# Mutating an antibody Fv against a cyanobacterial phosphatase family protein

The target is a low molecular weight phosphatase family protein from Cyanophyceae: MKKVLFLCTGNYFRSRFAELLFNDLARKQGLEWEADSRGIALGRGIPTIGAISWFTIRKLQSQGVILPKTQRNPIQVNNEDFQTAEIIIAMNEAEHRPLMLKRFPEWVDKVEYWNIRDSHQGLPTIALRKLENNIIQLIERLASS

Starting Fv, numbered sequentially along each chain: VH: EVQLVQSGAEVKKPGESLKISCKGSGYTLTNYAIHWVRQAPGQRLEWMGSISPYNGKAAYNQKFKDRFVFSLDTSVSTAYLQISSLKAEDTAVYYCARLDHLGQDYWGQGTTVTVSS VL: DIQMTQSPSSVSASVGDRVTITCSASQGIIGPLNWYQQKPGKAPKLLIYHADTLQSGVPSRFSGSGSGTDFTLTISSLQPEDFATYYCQYIGKIPLTFGGGTKLEIK

In silico complex, binder last:
Amino acid sequence: MKKVLFLCTGNYFRSRFAELLFNDLARKQGLEWEADSRGIALGRGIPTIGAISWFTIRKLQSQGVILPKTQRNPIQVNNEDFQTAEIIIAMNEAEHRPLMLKRFPEWVDKVEYWNIRDSHQGLPTIALRKLENNIIQLIERLASS
Amino acid sequence: EVQLVQSGAEVKKPGESLKISCKGSGYTLTNYAIHWVRQAPGQRLEWMGSISPYNGKAAYNQKFKDRFVFSLDTSVSTAYLQISSLKAEDTAVYYCARLDHLGQDYWGQGTTVTVSS
Amino acid sequence: DIQMTQSPSSVSASVGDRVTITCSASQGIIGPLNWYQQKPGKAPKLLIYHADTLQSGVPSRFSGSGSGTDFTLTISSLQPEDFATYYCQYIGKIPLTFGGGTKLEIK
């Protein structure tokens, strides 16, 4: 089983959506790929409510993704996560490349960077729609390999 | 199982201070904010604010930005509410809670504080 | 900041009655609204989350509905254990505002 690692800053909103949607689509298509997600710098900023973003849950439910009631907490990325991943994707280059350089400089250039903005910087629904399209394109790419 | 256990009732005089503890178990404290909620006798629930266990940063309701201080000791999985320069109007039950939008909320049993001369 | 206004502030009812409690936001809300039951000397107990989703272990006589600014909690046939105070709460972003409460008393 090959691994995709999705990263955002807090592992609360964007990377959680990417992980859960990817795994739903990959499973439905019988791909030998699975996703996990981590945060580059957990606990920055104001306190969060619950283990996962409301917007992530609502968007996934609207797409028919079955989610357990209990959702895991955000998880801080470590070196083992990078070492076991075949593909590493960070949600926003402008936001995440500086964090990767500061915290994991040996990995900064081994990451594929996307352009998905955080919820407080824009409209969450627009961010998730763009992220959904990117996940679909990734699935198509991996299915043709 | 998740549990939040608060320190016992306090009886104080105006001008004194106190510190309420809220000990968490059954979950990783460093992954969830702790919220403080006040209820004066016969009054509504009031959200006082919250504290992040990752960085110790607090967000206060504007009403409670003075004399009320949230803190954490992650080594013992405990959140604290400190109230200084106590007033009679601080008489209330104080709850700590882990609030949630998916039904995974948890509440402490409450700490009754009485401030009287 | 979003204010939550509950009505009525109190209601007197008999066992078997249907009761409806309303909660109005000062502006349209996107995100979750919770309903709690509180008995004297106890912490609040979650009944409904996401405006309309029943918490595990809560009797089906409780239901929630609404969106935007107007939300309701309904108890279809009151039981003796339902006499309590009920609160709504917006928990989509801080401040996490509670409604003023509705005290449900036995007639």
């Amino acid at each position: 089983m090959k691994k995709v690692l999705f990263l955002c800053t807090g592992n609360y909103f964007r990377s959680r959506f990417a992980e859960l949607l990817f795994n739903d689509l990959a499973r439905k298509q019988g791909l030998e790929w699975e996703a996990d997600s981590r945060g580059i710098a957990l606990g920055r900023g104001i306190p969060t409510i619950g283990a996962i973003s409301w917007f992530t849950i609502r968007k996934l439910q609207s797409q028919g993704v079955i989610l357990p009631k209990t959702q895991r907490n955000p998880i801080q990325v470590n070196n083992e996560d990078f070492q076991t991943a075949e593909i590493i994707i960070a949600m926003n280059e402008a936001e995440h490349r500086p964090l990767m350089l500061k915290r994991f400089p040996e990995w900064v250039d081994k990451v594929e960077y996307w352009n998905i903005r955080d919820s407080h910087q824009g409209l969450p629904t627009i961010a998730l729609r763009k992220l959904e399209n990117n996940i679909i394109q990734l699935i198509e790419r991996l299915a043709s390999s | 199982e998740v549990q939040l256990v608060q320190s016992g009732a306090e009886v104080k005089k105006p001008g004194e201070s106190l510190k309420i503890s809220c000990k968490g178990s059954g979950y990783t404290l460093t992954n969830y904010a702790i919220h403080w909620v006040r209820q004066a006798p016969g009054q509504r629930l009031e959200w006082m604010g919250s504290i992040s266990p990752y960085n110790g940063k607090a967000a206060y309701n504007q009403k409670f930005k003075d004399r009320f201080v949230f803190s954490l000791d992650t080594s013992v999985s405990t959140a604290y509410l400190q109230i200084s320069s106590l007033k009679a109007e601080d008489t209330a039950v104080y709850y700590c809670a882990r609030l949630d939008h998916l039904g995974q909320d948890y509440w402490g049993q409450g700490t009754t504080v009485t401030v009287s001369s | 900041d979003i204010q939550m206004t509950q009505s009525p502030s109190s209601v007197s009812a008999s066992v078997g009655d249907r009761v409806t409690i309303t909660c109005s936001a000062s502006q349209g809300i996107i995100g979750p609204l919770n309903w709690y039951q509180q008995k004297p000397g106890k912490a609040p107990k979650l009944l409904i989350y996401h405006a309309d989703t029943l918490q595990s272990g809560v009797p089906s006589r409780f239901s929630g509905s609404g969106s935007g600014t107007d939300f309701t909690l309904t108890i279809s046939s009151l039981q003796p254990e339902d006499f309590a105070t009920y609160y709504c709460q917006y928990i989509g972003k801080i401040p996490l505002t509670f409604g003023g409460g509705t005290k449900l008393e036995i007639k």

All structures and binding changes here are computed predictions, not lab measurements.

## Trial 1: asparagine in place of heavy His101, serine in place of light Asp52

This variant is predicted to bring no real gain or loss, so the starting design remains the baseline. In CDR-H3, His101 rests against target Ile49 and Trp54 and hydrogen-bonds to the Ile52 backbone. Asparagine's small amide keeps the Trp54 and Ile52 contacts and trades Ile49 packing for a bond to its backbone, apparently an even exchange. Light position 52 has no steady contact either way.

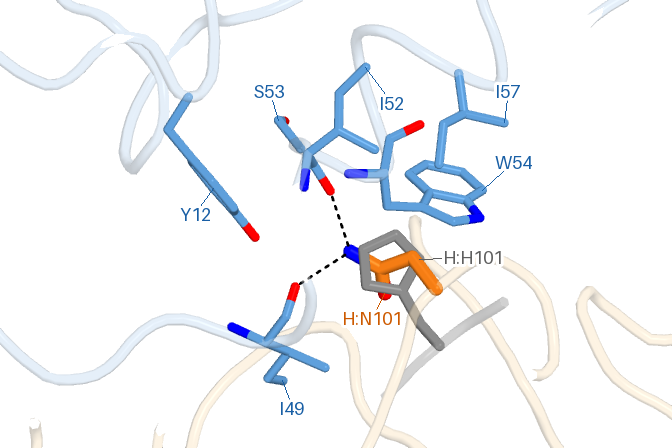
Heavy His101 (old side chain, gray) and Asn101 (new, orange) near target Ile49, Ile52 and Trp54 (blue). The close-ups each come from a single predicted structure, whose polar contacts are dashed; the text follows the consensus of the predictions, so the two can differ.

## Trial 2: isoleucine in place of heavy Leu99, glutamate in place of heavy Asp100

The predicted effect on binding is strongly unfavorable. The original CDR-H3 residues only graze the target around Ile49 and Gly50, yet the variant has no reliable docked position. Altered branching or extra length may disturb the loop's shape, but such faint contacts don't explain the result.

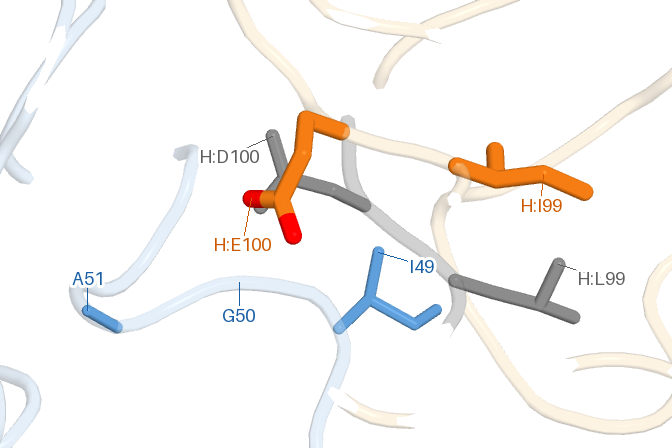
Heavy Leu99 to isoleucine and Asp100 to glutamate, with target Ile49, Gly50 and Ala51.

## Trial 3: phenylalanine in place of heavy Tyr54 and of light Ile91

The modelled grip loosens sharply. Heavy Tyr54 in CDR-H2 lies against target Leu42 and Gly43, and light Ile91 in CDR-L3 against target Ile49. The variant cannot be placed with confidence, and either the lost hydroxyl or the bulkier residue at 91 could be responsible.

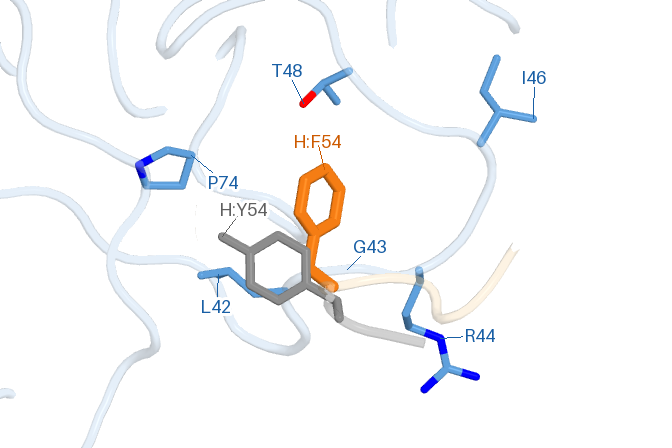
Heavy Phe54 in place of tyrosine, laid onto the earlier pose near target Leu42 and Gly43.

## Trial 4: arginine in place of heavy Asn31, histidine in place of heavy Asn55, lysine in place of light Pro32, phenylalanine in place of light Tyr49

This variant is predicted to bind far less strongly. In the baseline, heavy Asn31 meets target Asn73, and heavy Asn55 hydrogen-bonds to the backbone of target Gly43 and Gly45. Light Pro32 sits against target Trp54, while light Tyr49 brushes target Lys69. No dependable complex emerges. Added positive charge may suit this basic surface poorly, but no mutation is isolated.

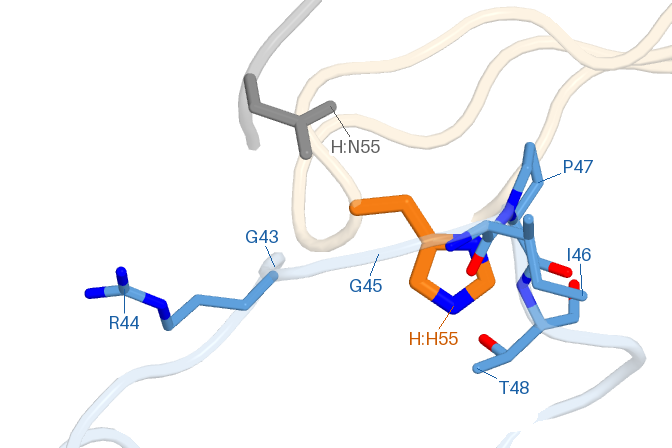
Heavy His55 in place of asparagine, laid onto the earlier pose near target Gly43 and Gly45.

## Trial 5: asparagine in place of heavy Tyr54, phenylalanine in place of light Ile91

This one is a drop, with much worse predicted binding. Heavy 54 gives up the ring that lay on target Leu42 and Gly43, and the pose is again uncertain. Light Phe91 is shared with trial 3, which suggests crowding near target Ile49, although both variants also lose heavy Tyr54.

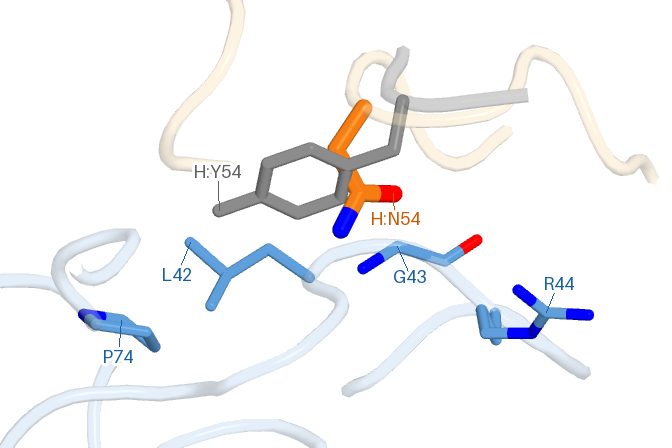
Heavy Asn54 in place of tyrosine, laid onto the earlier pose near target Leu42 and Gly43.

## Trial 6: asparagine in place of heavy His101, phenylalanine in place of light Ile94

The predicted effect is favorable, and this pair becomes the baseline. Light Ile94 in CDR-L3 has no lasting contact, whereas phenylalanine reaches target Ile46, Pro47 and Ile49, a nonpolar stretch suited to a broad ring. Heavy Asn101 repeats its backbone bonds from trial 1 and adds a hydrogen bond to target Tyr12. That earlier neutral result points toward Phe94 as the source of the gain, though it is never tested alone.

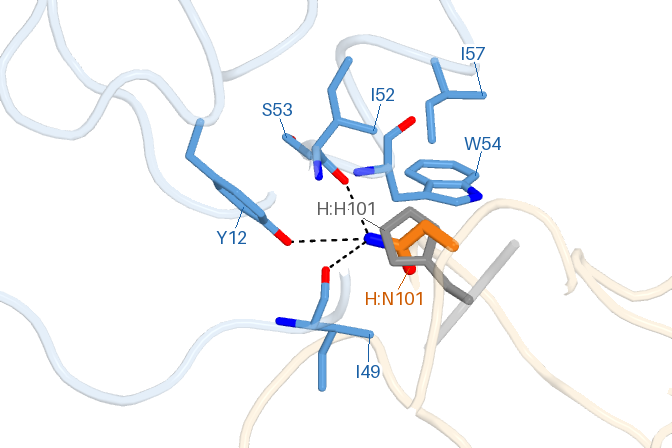
Heavy Asn101 in place of histidine, with target Tyr12, Ile49, Ile52 and Trp54.

## Trial 7: lysine in place of heavy Ser52

The computed grip of the Lys52 variant loosens greatly. Serine in CDR-H2 nestles against target Pro47, while lysine hydrogen-bonds to target Thr48. Meanwhile heavy Asn31, Ser50 and Asn55 lose contacts with target Asn73, Pro47 and Gly43, respectively. In this background, the new bond seems not to repay the disruption.

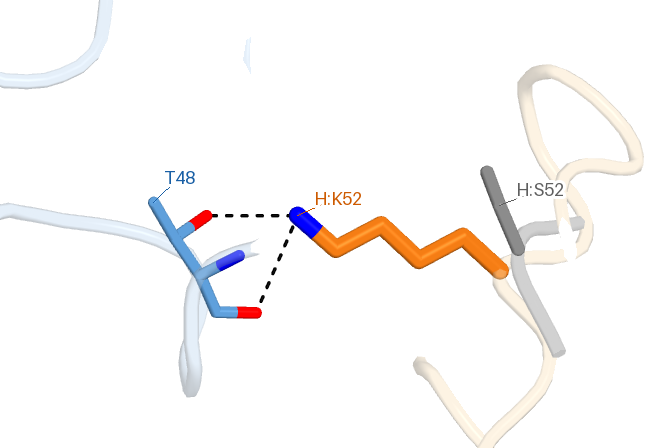
Heavy Ser52 to lysine near target Thr48, with the old binder laid onto the new pose.

## Trial 8: aspartate in place of heavy Asn55, asparagine in place of heavy Lys57, phenylalanine in place of heavy Leu99, leucine in place of light Pro32

This variant is expected to bind less strongly, so the baseline stands. Heavy Asp55 loses asparagine's bonds to the backbone of target Gly43 and Gly45, plausibly because a carboxylate cannot donate hydrogen bonds. Heavy 57 stays marginal, heavy 99 loses a backbone bond to target Gly50, and light Leu32 still meets target Trp54. The blame can't be apportioned.

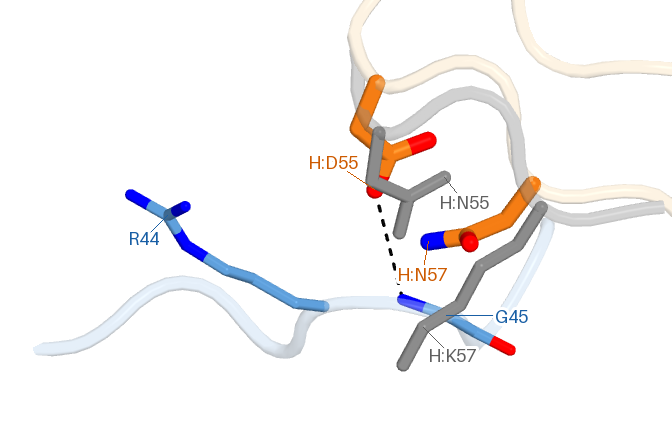
Heavy Asn55 to aspartate and Lys57 to asparagine near target Arg44 and Gly45, with the old binder laid onto the new pose.

## Trial 9: lysine in place of heavy Ser52, phenylalanine in place of heavy Leu99 and of light Ile30, leucine in place of light Gly92

This combination is a keeper, predicted to bind better, and becomes the baseline. Heavy Lys52 now bonds to both the side chain and backbone of target Thr48. Light Leu92 lays a nonpolar side chain on target Phe55, where glycine offered nothing. Light Phe30 largely gives up isoleucine's contacts with target Trp54 and Phe55, and heavy Phe99 has no steady partner. Elsewhere, light Tyr49 settles against target Lys69 and heavy Leu102 against target Gln71.

No mutation earns sole credit, and the contrast with trial 7 suggests that the value of Lys52 depends on its companions.

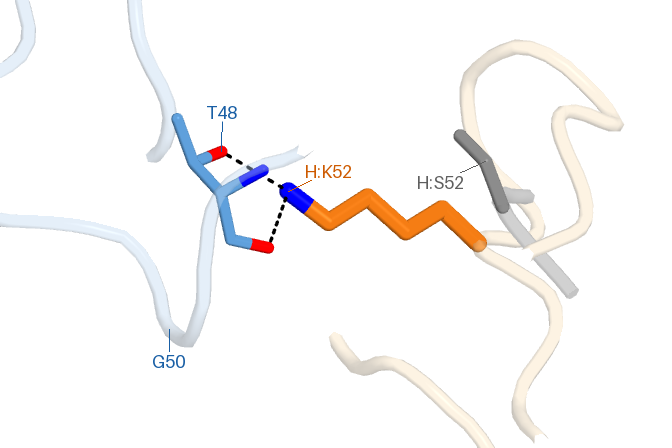
Heavy Ser52 to lysine near target Thr48 and Gly50, with the old binder laid onto the new pose.

## Trial 10: alanine in place of light Ile91

The computed effect on binding is very unfavorable. Both residues only skim target Ile49, so direct contacts explain little. However, light Tyr49 and Gln55 both let go of target Lys69, suggesting that isoleucine's bulk helps position the light chain.

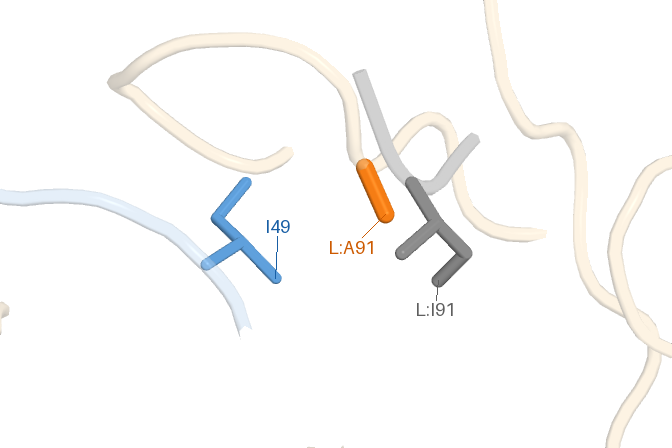
Light Ala91 in place of isoleucine, beside target Ile49.

## Trial 11: aspartate in place of heavy Asn101

The predicted grip loosens drastically. Asparagine hydrogen-bonds to the backbone of target Ile49 and Ile52, while the aspartate variant finds no convincing pose. The two are nearly the same size, so the likely problem is losing a donor and burying a charge. Histidine, which is tolerated here, can also donate.

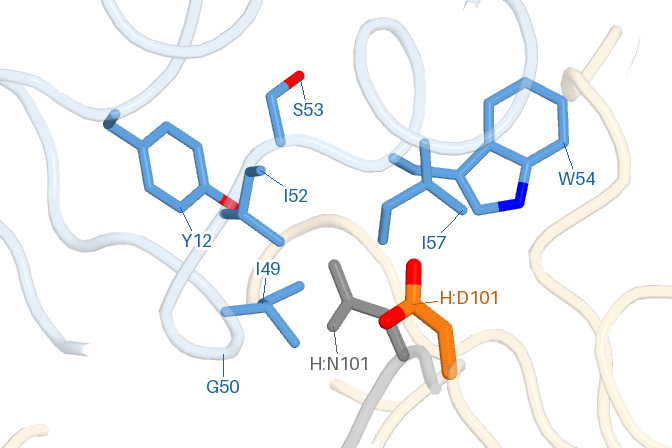
Heavy Asp101 in place of asparagine, laid onto the earlier pose near target Ile49 and Ile52.

## Trial 12: tyrosine in place of heavy Asn101 and of light Phe94, isoleucine in place of heavy Leu102, valine in place of light Leu96

Predicted binding is far weaker. Besides the backbone bonds of heavy Asn101, these mutations disturb heavy Leu102 against target Ile57, Lys69 and Gln71, and light Phe94 and Leu96 around target Ile49. The resulting complex is too uncertain to interpret. Tyrosine may be too large at 101, but any of the mutations could contribute.

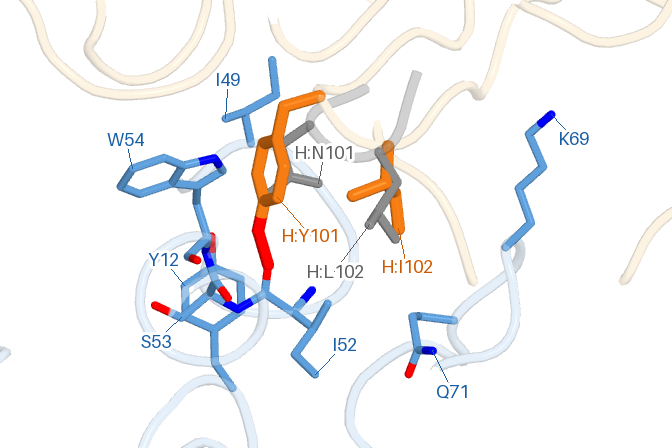
Heavy Asn101 to tyrosine and Leu102 to isoleucine, with target Ile49, Ile52, Lys69 and Gln71.

## Trial 13: aspartate in place of light Tyr49

The Asp49 variant is a drop, predicted to bind much worse. This framework tyrosine leans on target Lys69. Despite its complementary charge, aspartate makes no stable contact, and the bond from light Gln55 to that lysine disappears too. The ring probably supports the lysine's hydrocarbon stem.

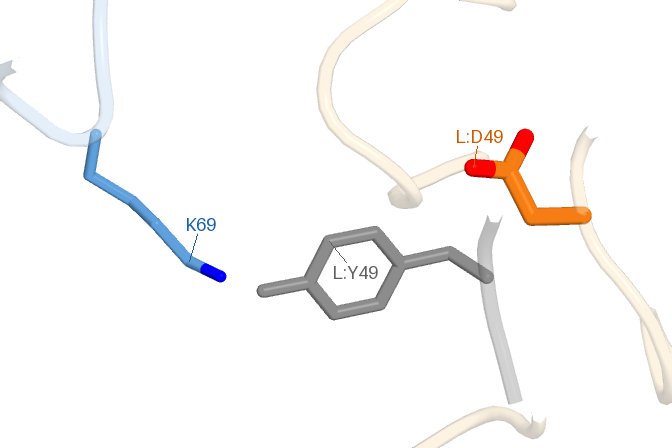
Light Asp49 in place of tyrosine, with target Lys69.

## Trial 14: arginine in place of light Tyr49

The modelled effect is unfavorable, though less so than with aspartate. Arginine also fails to engage target Lys69, and the light Gln55 bond is lost again. Since both charges fare poorly, the missing ring is a likelier explanation than repulsion alone.

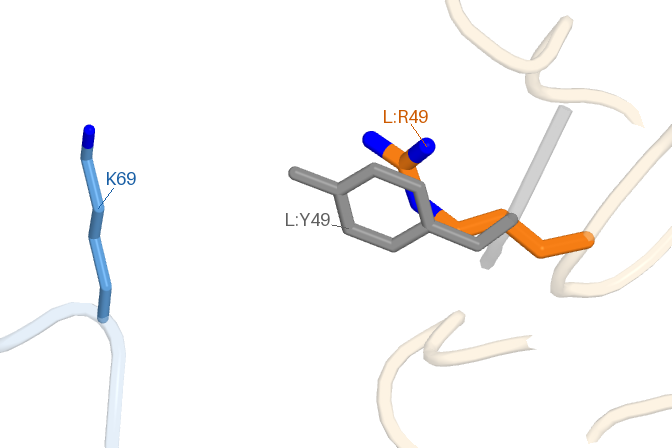
Light Arg49 in place of tyrosine, with target Lys69.

## Trial 15: alanine in place of light Pro32

The predicted grip tightens, and the Ala32 variant becomes the baseline. Alanine in CDR-L1 keeps proline's contact with target Trp54, so the gain seems to come from its neighbors. Light Phe30 now hydrogen-bonds through its backbone to Trp54 and meets target Phe55, while light His50 bonds to target Arg58. Removing proline's rigid ring may let the loop settle against this helix.

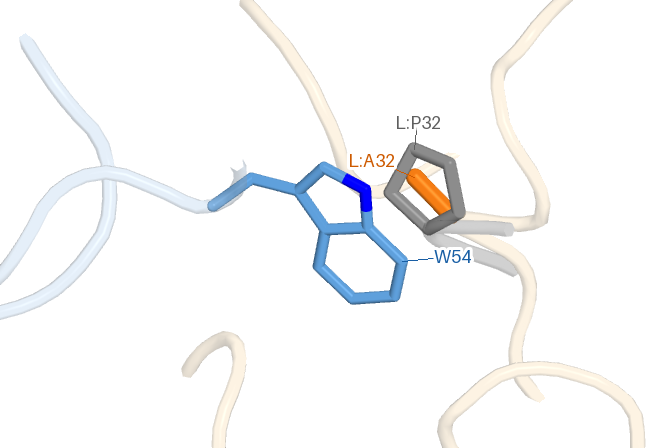
Light Ala32 in place of proline, against target Trp54.

## The overall best design

The trial 15 variant carries heavy Lys52, Phe99 and Asn101 with light Phe30, Ala32, Leu92 and Phe94. It is predicted to bind far better than the start, with a confidently modelled interface.

Its sequence: VH: EVQLVQSGAEVKKPGESLKISCKGSGYTLTNYAIHWVRQAPGQRLEWMGSIKPYNGKAAYNQKFKDRFVFSLDTSVSTAYLQISSLKAEDTAVYYCARFDNLGQDYWGQGTTVTVSS VL: DIQMTQSPSSVSASVGDRVTITCSASQGIFGALNWYQQKPGKAPKLLIYHADTLQSGVPSRFSGSGSGTDFTLTISSLQPEDFATYYCQYILKFPLTFGGGTKLEIK

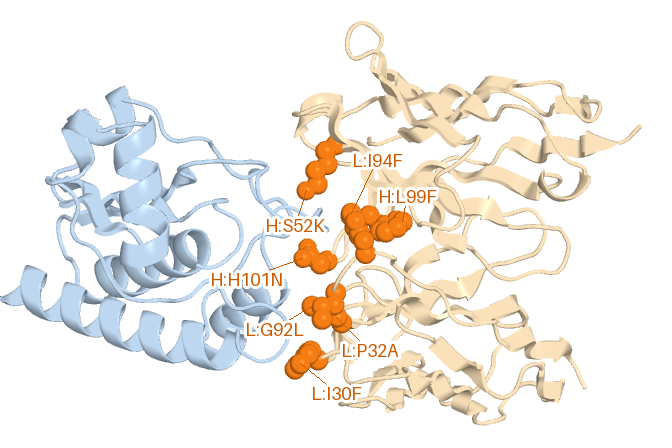
The final complex, with the target pale blue, the binder pale orange and side chains that differ from the start as orange spheres.

## What this target wants from a binder

The predictions favor nonpolar cover on two patches. The target's loop residues Pro47 and Ile49 take light Phe94, with light Leu96 also on Ile49. Its helical Trp54 and Phe55 take a small residue at light 32, flanked by light Phe30, Ile91 and Leu92, while heavy Leu102 covers target Ile57.

The favored polar contacts are a compact, neutral donor at heavy 101 for the target Ile52 backbone, light His50 for target Arg58, and light Gln55 beside the Tyr49 ring for target Lys69. Heavy Lys52 reaches target Thr48, but belongs to a predicted gain only alongside its companion mutations.

The predictions argue against aspartate at heavy 101, either charge at light 49, and alanine at light 91. With less certainty, since they appear only in combinations, they also disfavor phenylalanine at light 91 and replacements for heavy Tyr54 or Asn55.